# Tuning a nanobody against a bacterial DUF1285 protein

How do you cover a surface where aromatic and aliphatic side chains sit right beside arginines and carboxylates? A binder has to bury the greasy parts without leaving polar groups short of partners. That is the problem at this site on a bacterial DUF1285 domain-containing protein. Nothing here is measured in a lab: structures and outcomes alike come from computational prediction.

Target sequence: MENVKENIPLCDIRIDRDGIWYYRGAVMFRKEIVNYFYEHLRLDDEGRYWIDLEHDCCVVEVEDTPFVIRAVFRSGEKDGNGDGIKLLLCDDTFESLDPSSLSMTEENVPYCSVRGGRFTARFSRPAYYQLAEHIEYDARRDAFYLALNGQTYDLLQRKSPEIKS

Starting nanobody: QVQLQESGGGLVQAGDSLRLSCTTSGSISSIKAMGWFRQAPGEEREFGASILRDGVTFYADSVKGRFTISRDNAKNTVYLQMNSLKAEDTAVYYCAADTSGFNLDEDTADYWGQGTQVTVSS

A model of the two together, with the target as the first chain:
């Protein structure tokens, strides 16, 4: 784990709970810029998010999670190799779901780990509906779970985040 | 304080090329991003291109492939090379700088030049 310089400046960049980026209160709608910044996003040991550019850096305020999952796809065949879930992230990248990281709030908002566990992602409402097609319920245990590759993964409980306006 | 001075505008024919220059002075070490915007008559100012301190560039879809932004640090100058010009490129072109962050936008730029007219005859 790399030590981060303690005096990272502020530049008034915020990511809201839906993964929308704002700069000085205005929506950053140029996707190429946003996706470039995602490639340089870091999380330090103190829980601060920041953009690490070659000659510059700044702190990023994150309301809930820095990544949002936009779509969910089942991969592989029911009895075959590679049975899994593929995620489309808001920065137009794809990842395989780590099913052991899947969690749910009491308001039925799912979250998981992305980027090798370095970041958390919130599922968008459309992605949640796609994920829900794969979620099963076990009445005996009163538990929701995901069945992949012959294993079951119970949805972990997650506390709902405090939302800042 | 940062000062921006555009030059290189003029009248050209469709299909021609033109290079705009933006020379910076003052507190230039504080500049995090520079770019070009344009405003056609009766329209809002729109993004054209930007360049970050690390040299990464971004373009509006309407100019991608035809315009190139570049920087000469020794001269404190940012250029916009405009190729294959069209009548629709007719506008006042503004150089802009952001000293607060890295996202150069029409609402967030800290400093603006006075503009240089580019007119493309059909």
């Amino acid at each position: 784990m790399e030590n981060v310089k303690e005096n990272i400046p502020l530049c008034d960049i915020r990511i809201d709970r839906d993964g929308i980026w704002y700069y000085r209160g205005a929506v950053m709608f140029r996707k190429e810029i946003v996706n470039y910044f995602y490639e340089h996003l870091r999380l330090d040991d103190e829980g601060r998010y920041w953009i690490d550019l070659e000659h510059d850096c700044c702190v990023v305020e994150v309301e809930d999670t820095p990544f949002v999952i936009r779509a969910v796809f089942r991969s592989g065949e029911k009895d075959g190799n590679g049975d899994g879930i593929k995620l489309l992230l808001c920065d137009d990248t794809f990842e395989s779901l780590d099913p052991s990281s899947l969690s749910m709030t009491e308001e039925n908002v799912p979250y998981c780990s992305v980027r090798g566990g370095r970041f958390t992602a919130r599922f968008s409402r459309p992605a949640y509906y796609q994920l829900a097609e794969h979620i099963e319920y076990d009445a005996r245990r009163d538990a929701f779970y995901l069945a992949l590759n012959g294993q079951t993964y119970d949805l972990l409980q997650r506390k709902s985040p405090e939302i800042k306006s | 304080q940062v000062q921006l001075q555009e030059s290189g505008g003029g009248l050209v024919q469709a299909g021609d090329s033109l290079r705009l220059s933006c020379t910076t002075s003052g507190s230039i070490s504080s500049i995090k991003a520079m770019g070009w915007f344009r405003q056609a008559p009766g329209e809002e100012r729109e993004f054209g291109a930007s360049i970050l301190r690390d040299g990464v560039t971004f373009y509006a879809d309407s100019v991608k492939g035809r315009f190139t932004i570049s920087r000469d640090n020794a001269k404190n100058t940012v250029y916009l090379q405009m190729n294959s010009l069209k009548a629709e490129d007719t506008a006042v072109y503004y150089c802009a700088a952001d000293t607060s962050g890295f996202n150069l936008d029409e609402d967030t730029a800290d400093y603006w030049g006075q503009g240089t007219q580019v007119t493309v005859s059909s």

Numbering runs sequentially along each chain, without an antibody scheme. Each candidate is made from, and compared with, the best design so far, called the template. Mutations are always in the binder.

## 1. Val56 to Trp and Ser100 to Leu

Val56 in CDR2 rests against target Tyr36, while Ser100 in CDR3 only grazes target Cys11, Tyr23 and Arg24. The candidate ranks worse. Trp56 still meets Tyr36 and Leu100 leans on Cys11 and Arg24, but binder Phe102 loses touch with target Cys57. The added bulk may disturb the fit nearby.

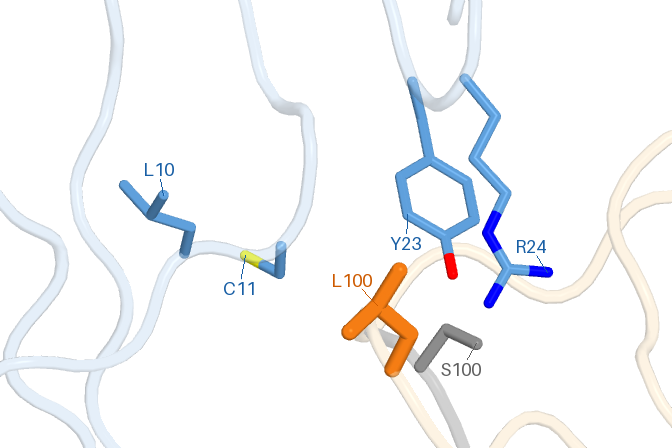
Ser100 to Leu near target Cys11, Tyr23 and Arg24, with the old side chain gray, the new one orange and target residues blue. Throughout, dashed lines are the polar contacts of just the one model drawn; some don't hold up in repeat predictions, and the text doesn't count them.

## 2. Val56 to Ser and Phe102 to Tyr

Val56 contacts target Tyr36, and Phe102 in CDR3 nestles among target Phe37, Leu53, Asp56, Cys57 and Cys58. This is a far poorer predicted binder, with no reliable placement on the target. A hydroxyl could be costly in that largely nonpolar pocket, but the two mutations cannot be separated here.

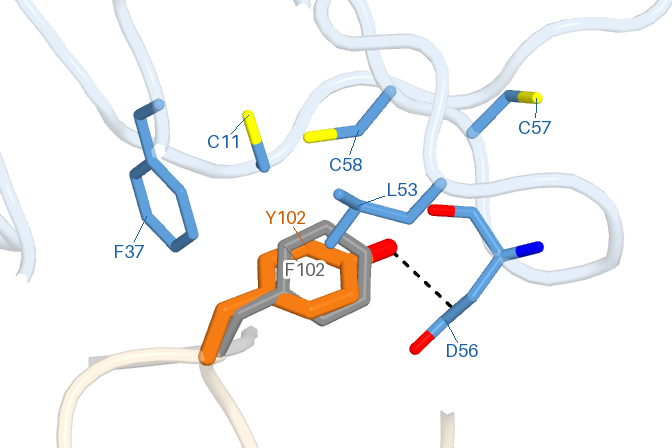
Phe102 to Tyr among target Phe37, Leu53, Asp56, Cys57 and Cys58.

## 3. Asn103 to Tyr

Asn103 in CDR3 lies against target Tyr23 and Met28. The modelled interaction gets stronger, and this becomes the template. Tyr103 keeps both contacts, reaches target Arg30 and Ile33, and hydrogen-bonds to the backbone of target Phe29 and Arg30. Tyrosine probably suits this spot because it can both cover nonpolar surface and satisfy the polar backbone of a loop.

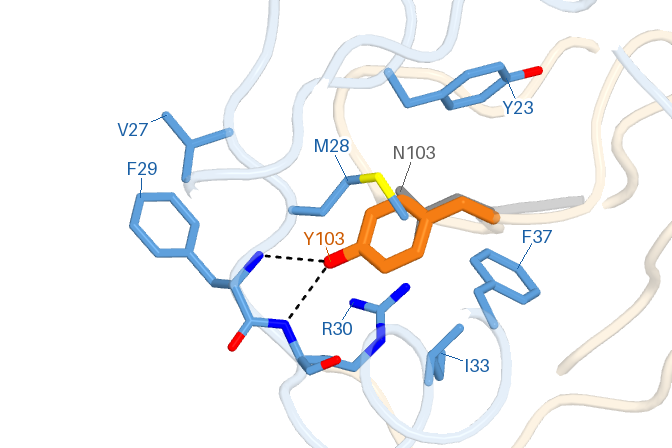
Asn103 to Tyr with target Tyr23, Met28, Phe29, Arg30 and Ile33.

## 4. Ser50 to Tyr and Tyr103 to Pro

Ser50 in CDR2 just brushes target Ile33, while Tyr103 holds the target loop around Arg30. The pair is predicted to be very damaging, and no dependable complex emerges. Proline removes the aromatic ring and constrains the backbone, and a large residue at 50 might crowd the interface.

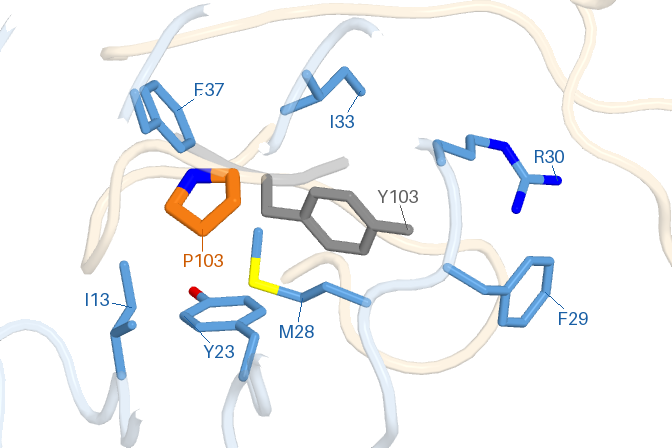
Tyr103 to Pro beside target Tyr23, Met28, Arg30 and Ile33.

## 5. Phe58 to Pro and Asp110 to Ser

Phe58 in CDR2 covers Glu32, Ile33 and Tyr36 on a target helix, and Asp110 in CDR3 forms a salt bridge with target Arg24. The candidate ranks far worse. Pro58 keeps Glu32 and Ile33 but misses Tyr36, and Ser110 has no stable partner. Lost aromatic packing, the lost charge pair or both could be responsible.

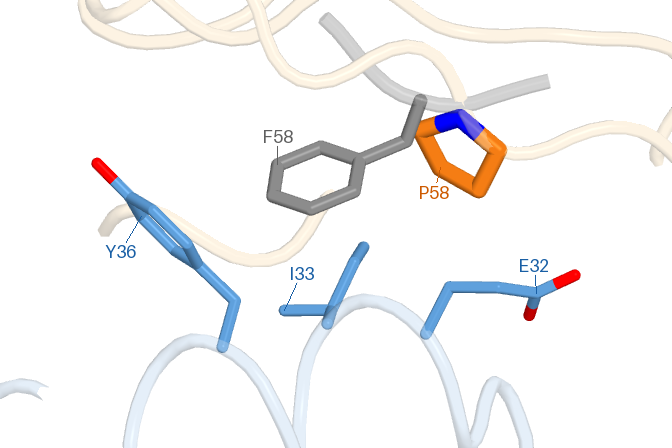
Phe58 to Pro facing target Glu32, Ile33 and Tyr36.

## 6. Asp54 to Asn and Val56 to Ser

In the template's CDR2, Asp54 only skims target Tyr36, Leu53, Glu54 and His55, while Val56 sits against Tyr36. Together the mutations are predicted to strengthen binding, and both are carried forward alongside Tyr103.

Asn54 and Ser56 each hydrogen-bond to Tyr36, and Ser56 retains the packing, although binder Lys32 gives up its salt bridge with target Asp56. Neutral polar groups may suit this tyrosine, and shedding a negative charge near target Glu54 may help. Neither mutation can take the credit alone.

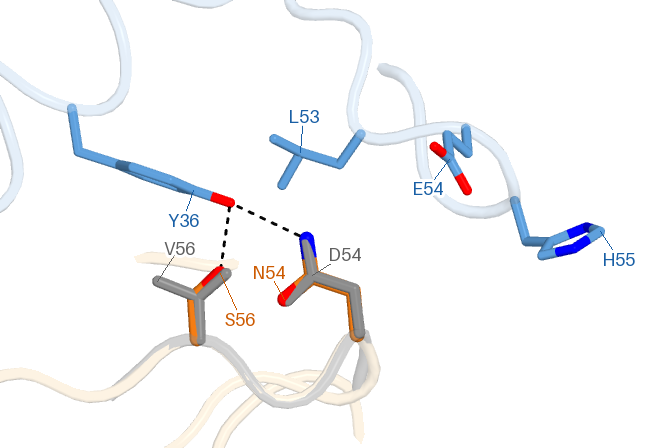
Asp54 to Asn and Val56 to Ser near target Tyr36, Leu53, Glu54 and His55.

## 7. Asp98 to Asn

Asp98 in CDR3 both touches target Tyr23 and hydrogen-bonds to it. The amide version is a poorer predicted binder. Asn98 keeps the hydrogen bond but not the packing. Binder Leu104 and Asp105 also lose their polar links to target Arg30, and binder Thr108 its backbone hydrogen bond to target Arg24, suggesting that the aspartate helps position the whole loop.

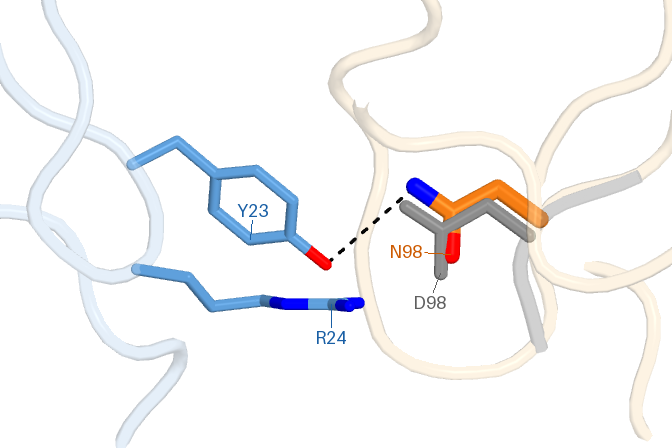
Asp98 to Asn next to target Tyr23 and Arg24.

## 8. Phe102 to Trp and Leu104 to Trp

Phe102 occupies the pocket by target Phe37 and Leu53, and Leu104 in CDR3 makes a backbone hydrogen bond with target Arg30. The modelled interaction gets much weaker. Both tryptophans preserve the old contacts, and Trp102 adds target Cys11, but the salt bridge from binder Asp105 to Arg30 disappears. Accommodating the larger rings may strain CDR3.

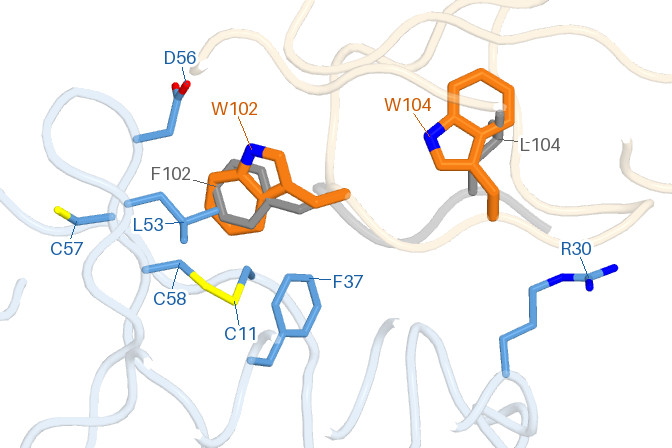
Phe102 to Trp and Leu104 to Trp with target Cys11, Arg30, Phe37 and Leu53.

## 9. Met34 to Val

Met34 in CDR1 has no consistent contact with the target. The mutation is predicted to be tolerated, ranking about the same, and the template keeps methionine. Valine does not engage the target either, which probably explains the indifference.

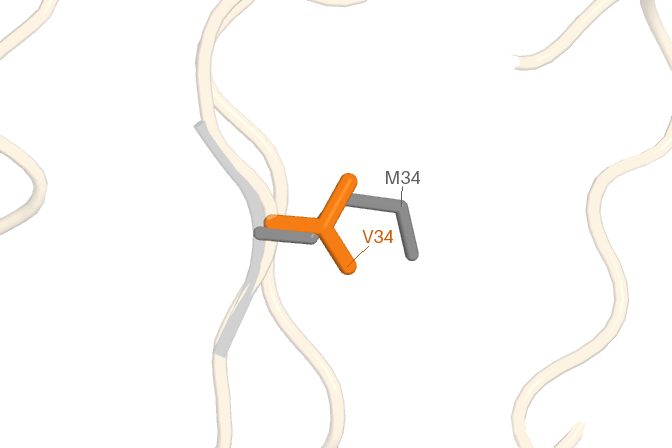
Met34 to Val, with no target residue near enough to draw.

## 10. Tyr59 to Phe and Tyr103 to Ile

Tyr59 in CDR2 has only glancing contact with target Glu32, whereas Tyr103 bonds to the backbone of target Phe29 and Arg30. This candidate ranks far worse. Phe59 stays peripheral. Ile103 contacts target Ile13, Tyr23, Met28 and Phe37 but loses Arg30, Ile33 and the hydrogen bonds. That is the likelier cause, though it is not isolated.

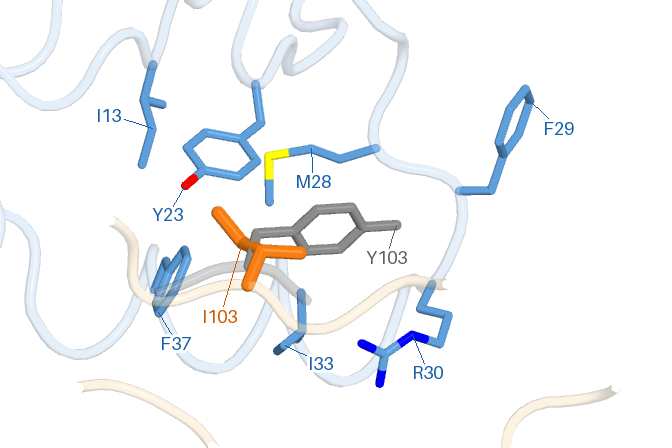
Tyr103 to Ile among target Ile13, Tyr23, Met28 and Phe37.

## 11. Tyr103 to Asn

Tyr103, which spans target Tyr23, Met28, Arg30 and Ile33, returns to its starting identity. The reversal is predicted to weaken binding. Asn103 reaches only Tyr23 and Met28, apparently too short to bond with the target backbone. This single mutation shows that the tyrosine still matters with the revised CDR2.

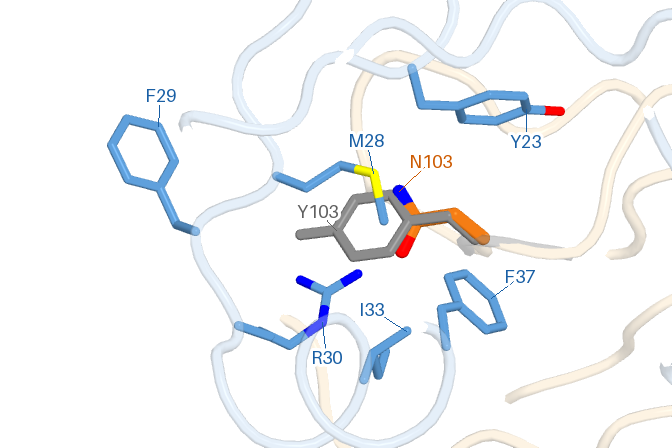
Tyr103 to Asn alongside target Tyr23, Met28, Phe29 and Arg30.

## 12. Asn54 to Asp and Tyr103 to Phe

Asn54 hydrogen-bonds to target Tyr36, and Tyr103 to the main chain of target Phe29 and Arg30. The result is a much poorer predicted binder. Asp54 still bonds to Tyr36, and Phe103 keeps the ring contacts but loses the hydrogen bonds. That points to the missing hydroxyl, although the restored charge at 54 may contribute.

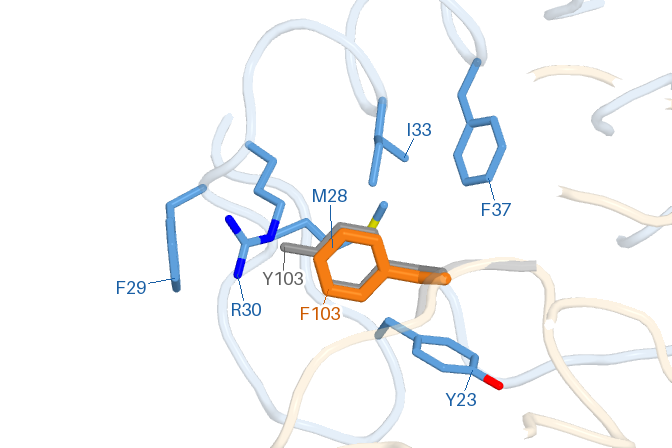
Tyr103 to Phe near target Met28, Phe29, Arg30 and Ile33.

## 13. Tyr103 to Gly and Thr108 to Glu

Tyr103 lies along target Met28 and Arg30. Thr108, also in CDR3, touches target Tyr23 and Arg24, with a backbone hydrogen bond to the latter. The combination is predicted to be severely damaging. Both new residues scarcely reach the target, and binder Gly101 loses its backbone bond to Tyr23. Binder Phe102 picks up target Cys11 and Ile13, so the loop seems to shift once its supports are gone.

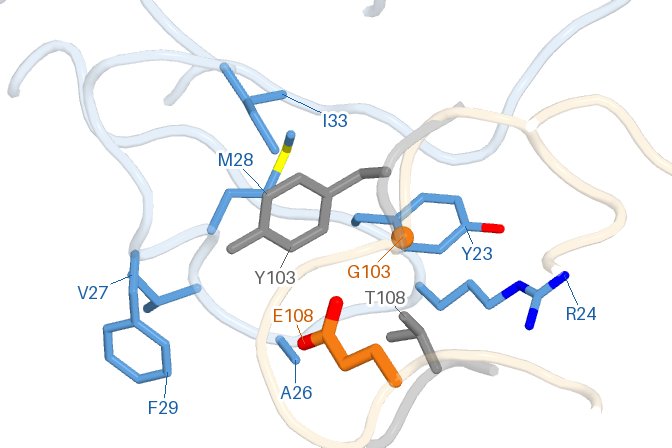
Tyr103 to Gly and Thr108 to Glu with target Tyr23, Arg24, Ala26 and Met28.

## 14. Leu104 to Met

Leu104 engages target Arg30 through a backbone hydrogen bond. With methionine, the modelled interaction gets weaker. That bond survives and binder Ser100 gains one to target Tyr23, but binder Asp105 loses its salt bridge with Arg30. Leucine may act indirectly, by shaping this stretch of CDR3.

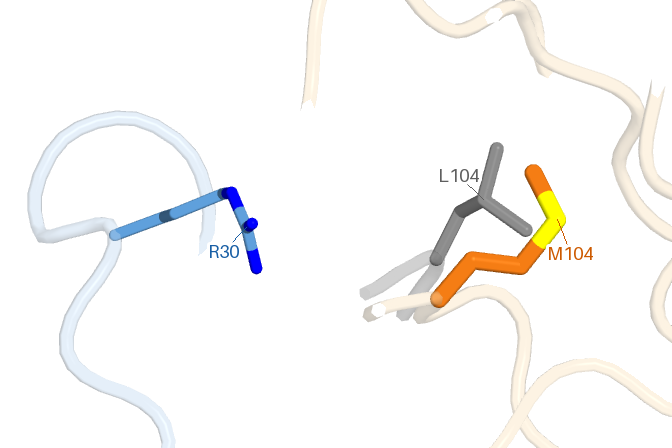
Leu104 to Met beside target Arg30.

## 15. Leu104 to Trp

The same leucine, with its backbone link to target Arg30, now becomes a large aromatic. The candidate ranks far worse. Trp104 hardly meets Arg30, and packing is lost between binder Asp98 and target Tyr23, and between binder Thr108 and target Arg24. A new salt bridge from binder Glu106 to Arg30 does not compensate. The indole probably distorts the loop, and it could be enough to account for candidate 8.

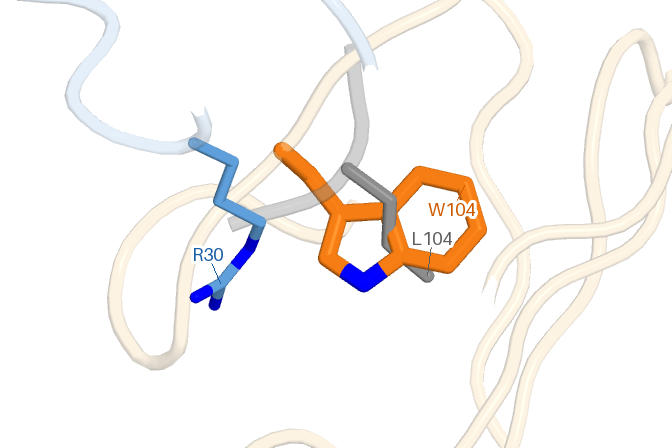
Leu104 to Trp next to target Arg30.

## 16. Asp98 to Tyr

Asp98 sits against target Tyr23 and shares a hydrogen bond with it. The mutation is predicted to weaken binding greatly. Tyr98 finds no lasting contact, and binder Thr108 lets go of target Arg24. As with asparagine, the losses spread beyond the mutated position, consistent with aspartate organizing CDR3.

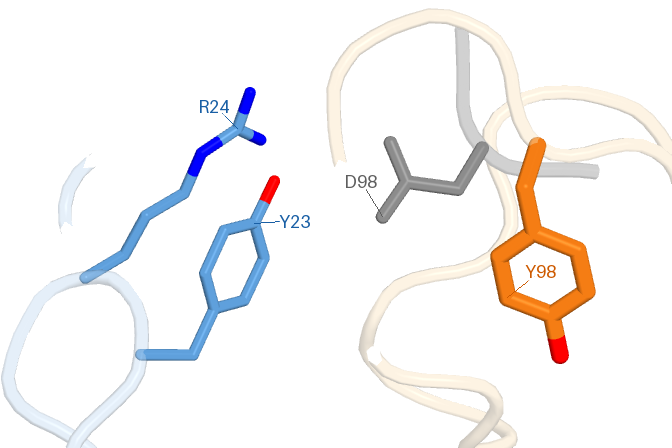
Asp98 to Tyr near target Tyr23 and Arg24.

## 17. Arg53 to Thr and Leu104 to Arg

Arg53 in CDR2 forms a salt bridge with target Asp56, and Leu104 has its backbone bond to target Arg30. This is a far poorer predicted binder. Its placement is too uncertain for contacts to explain why, but removing a charge pair and putting a positive charge near Arg30 are both plausible costs.

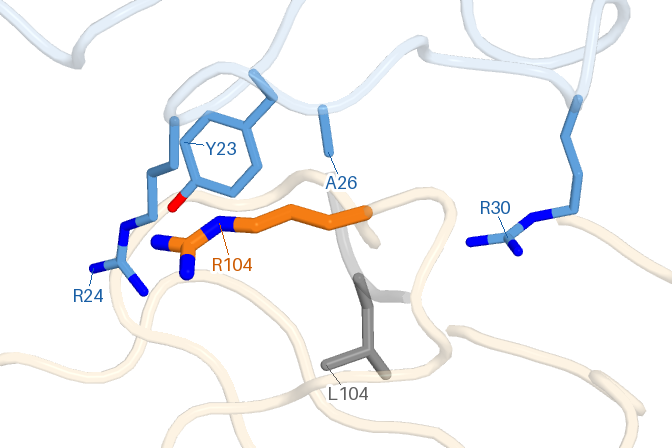
Leu104 to Arg, laid onto the template's pose, with target Tyr23, Arg24, Ala26 and Arg30.

## What this target wants from a binder

The best design is candidate 6, carrying Asp54 to Asn, Val56 to Ser and Asn103 to Tyr. It ranks far better than the starting nanobody, and its interface is predicted with confidence.

Final sequence: QVQLQESGGGLVQAGDSLRLSCTTSGSISSIKAMGWFRQAPGEEREFGASILRNGSTFYADSVKGRFTISRDNAKNTVYLQMNSLKAEDTAVYYCAADTSGFYLDEDTADYWGQGTQVTVSS

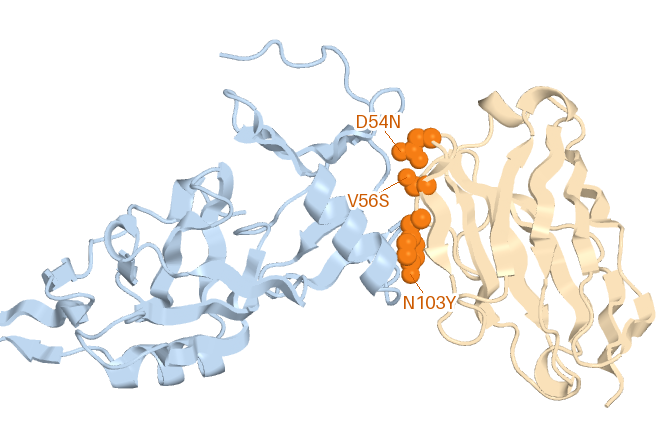
The final complex, with the target pale blue, the binder pale orange and side chains that differ from the start as orange spheres.

The predictions favor an aromatic core in CDR3. The clearest preference is tyrosine at 103, which combines ring packing with hydrogen bonds to the backbone of target Phe29 and Arg30. Binder Phe102 fills the neighboring pocket, though its replacements appear only alongside other mutations. Around this core, binder Asp98 and Thr108 hold target Tyr23, while binder Asp105 and Asp110 pair with target Arg30 and Arg24, respectively.

In CDR2, the favored arrangement is the small, neutral, polar pair Asn54 and Ser56 at target Tyr36, with Phe58 against the helix and Arg53 opposite target Asp56. Framework Phe47 and Lys64 add contacts to target Arg30 and Glu32, but their importance is untested.

The predictions argue against replacing binder Tyr103, Asp98 or Leu104. At the last two, even conservative swaps rank worse, and large aromatics rank far worse. Candidates that introduce proline or remove a salt-bridging side chain also fare badly, though each carries a second mutation. Extra bulk can add contacts and still give a poorer predicted binder, so check what the rest of the loop loses.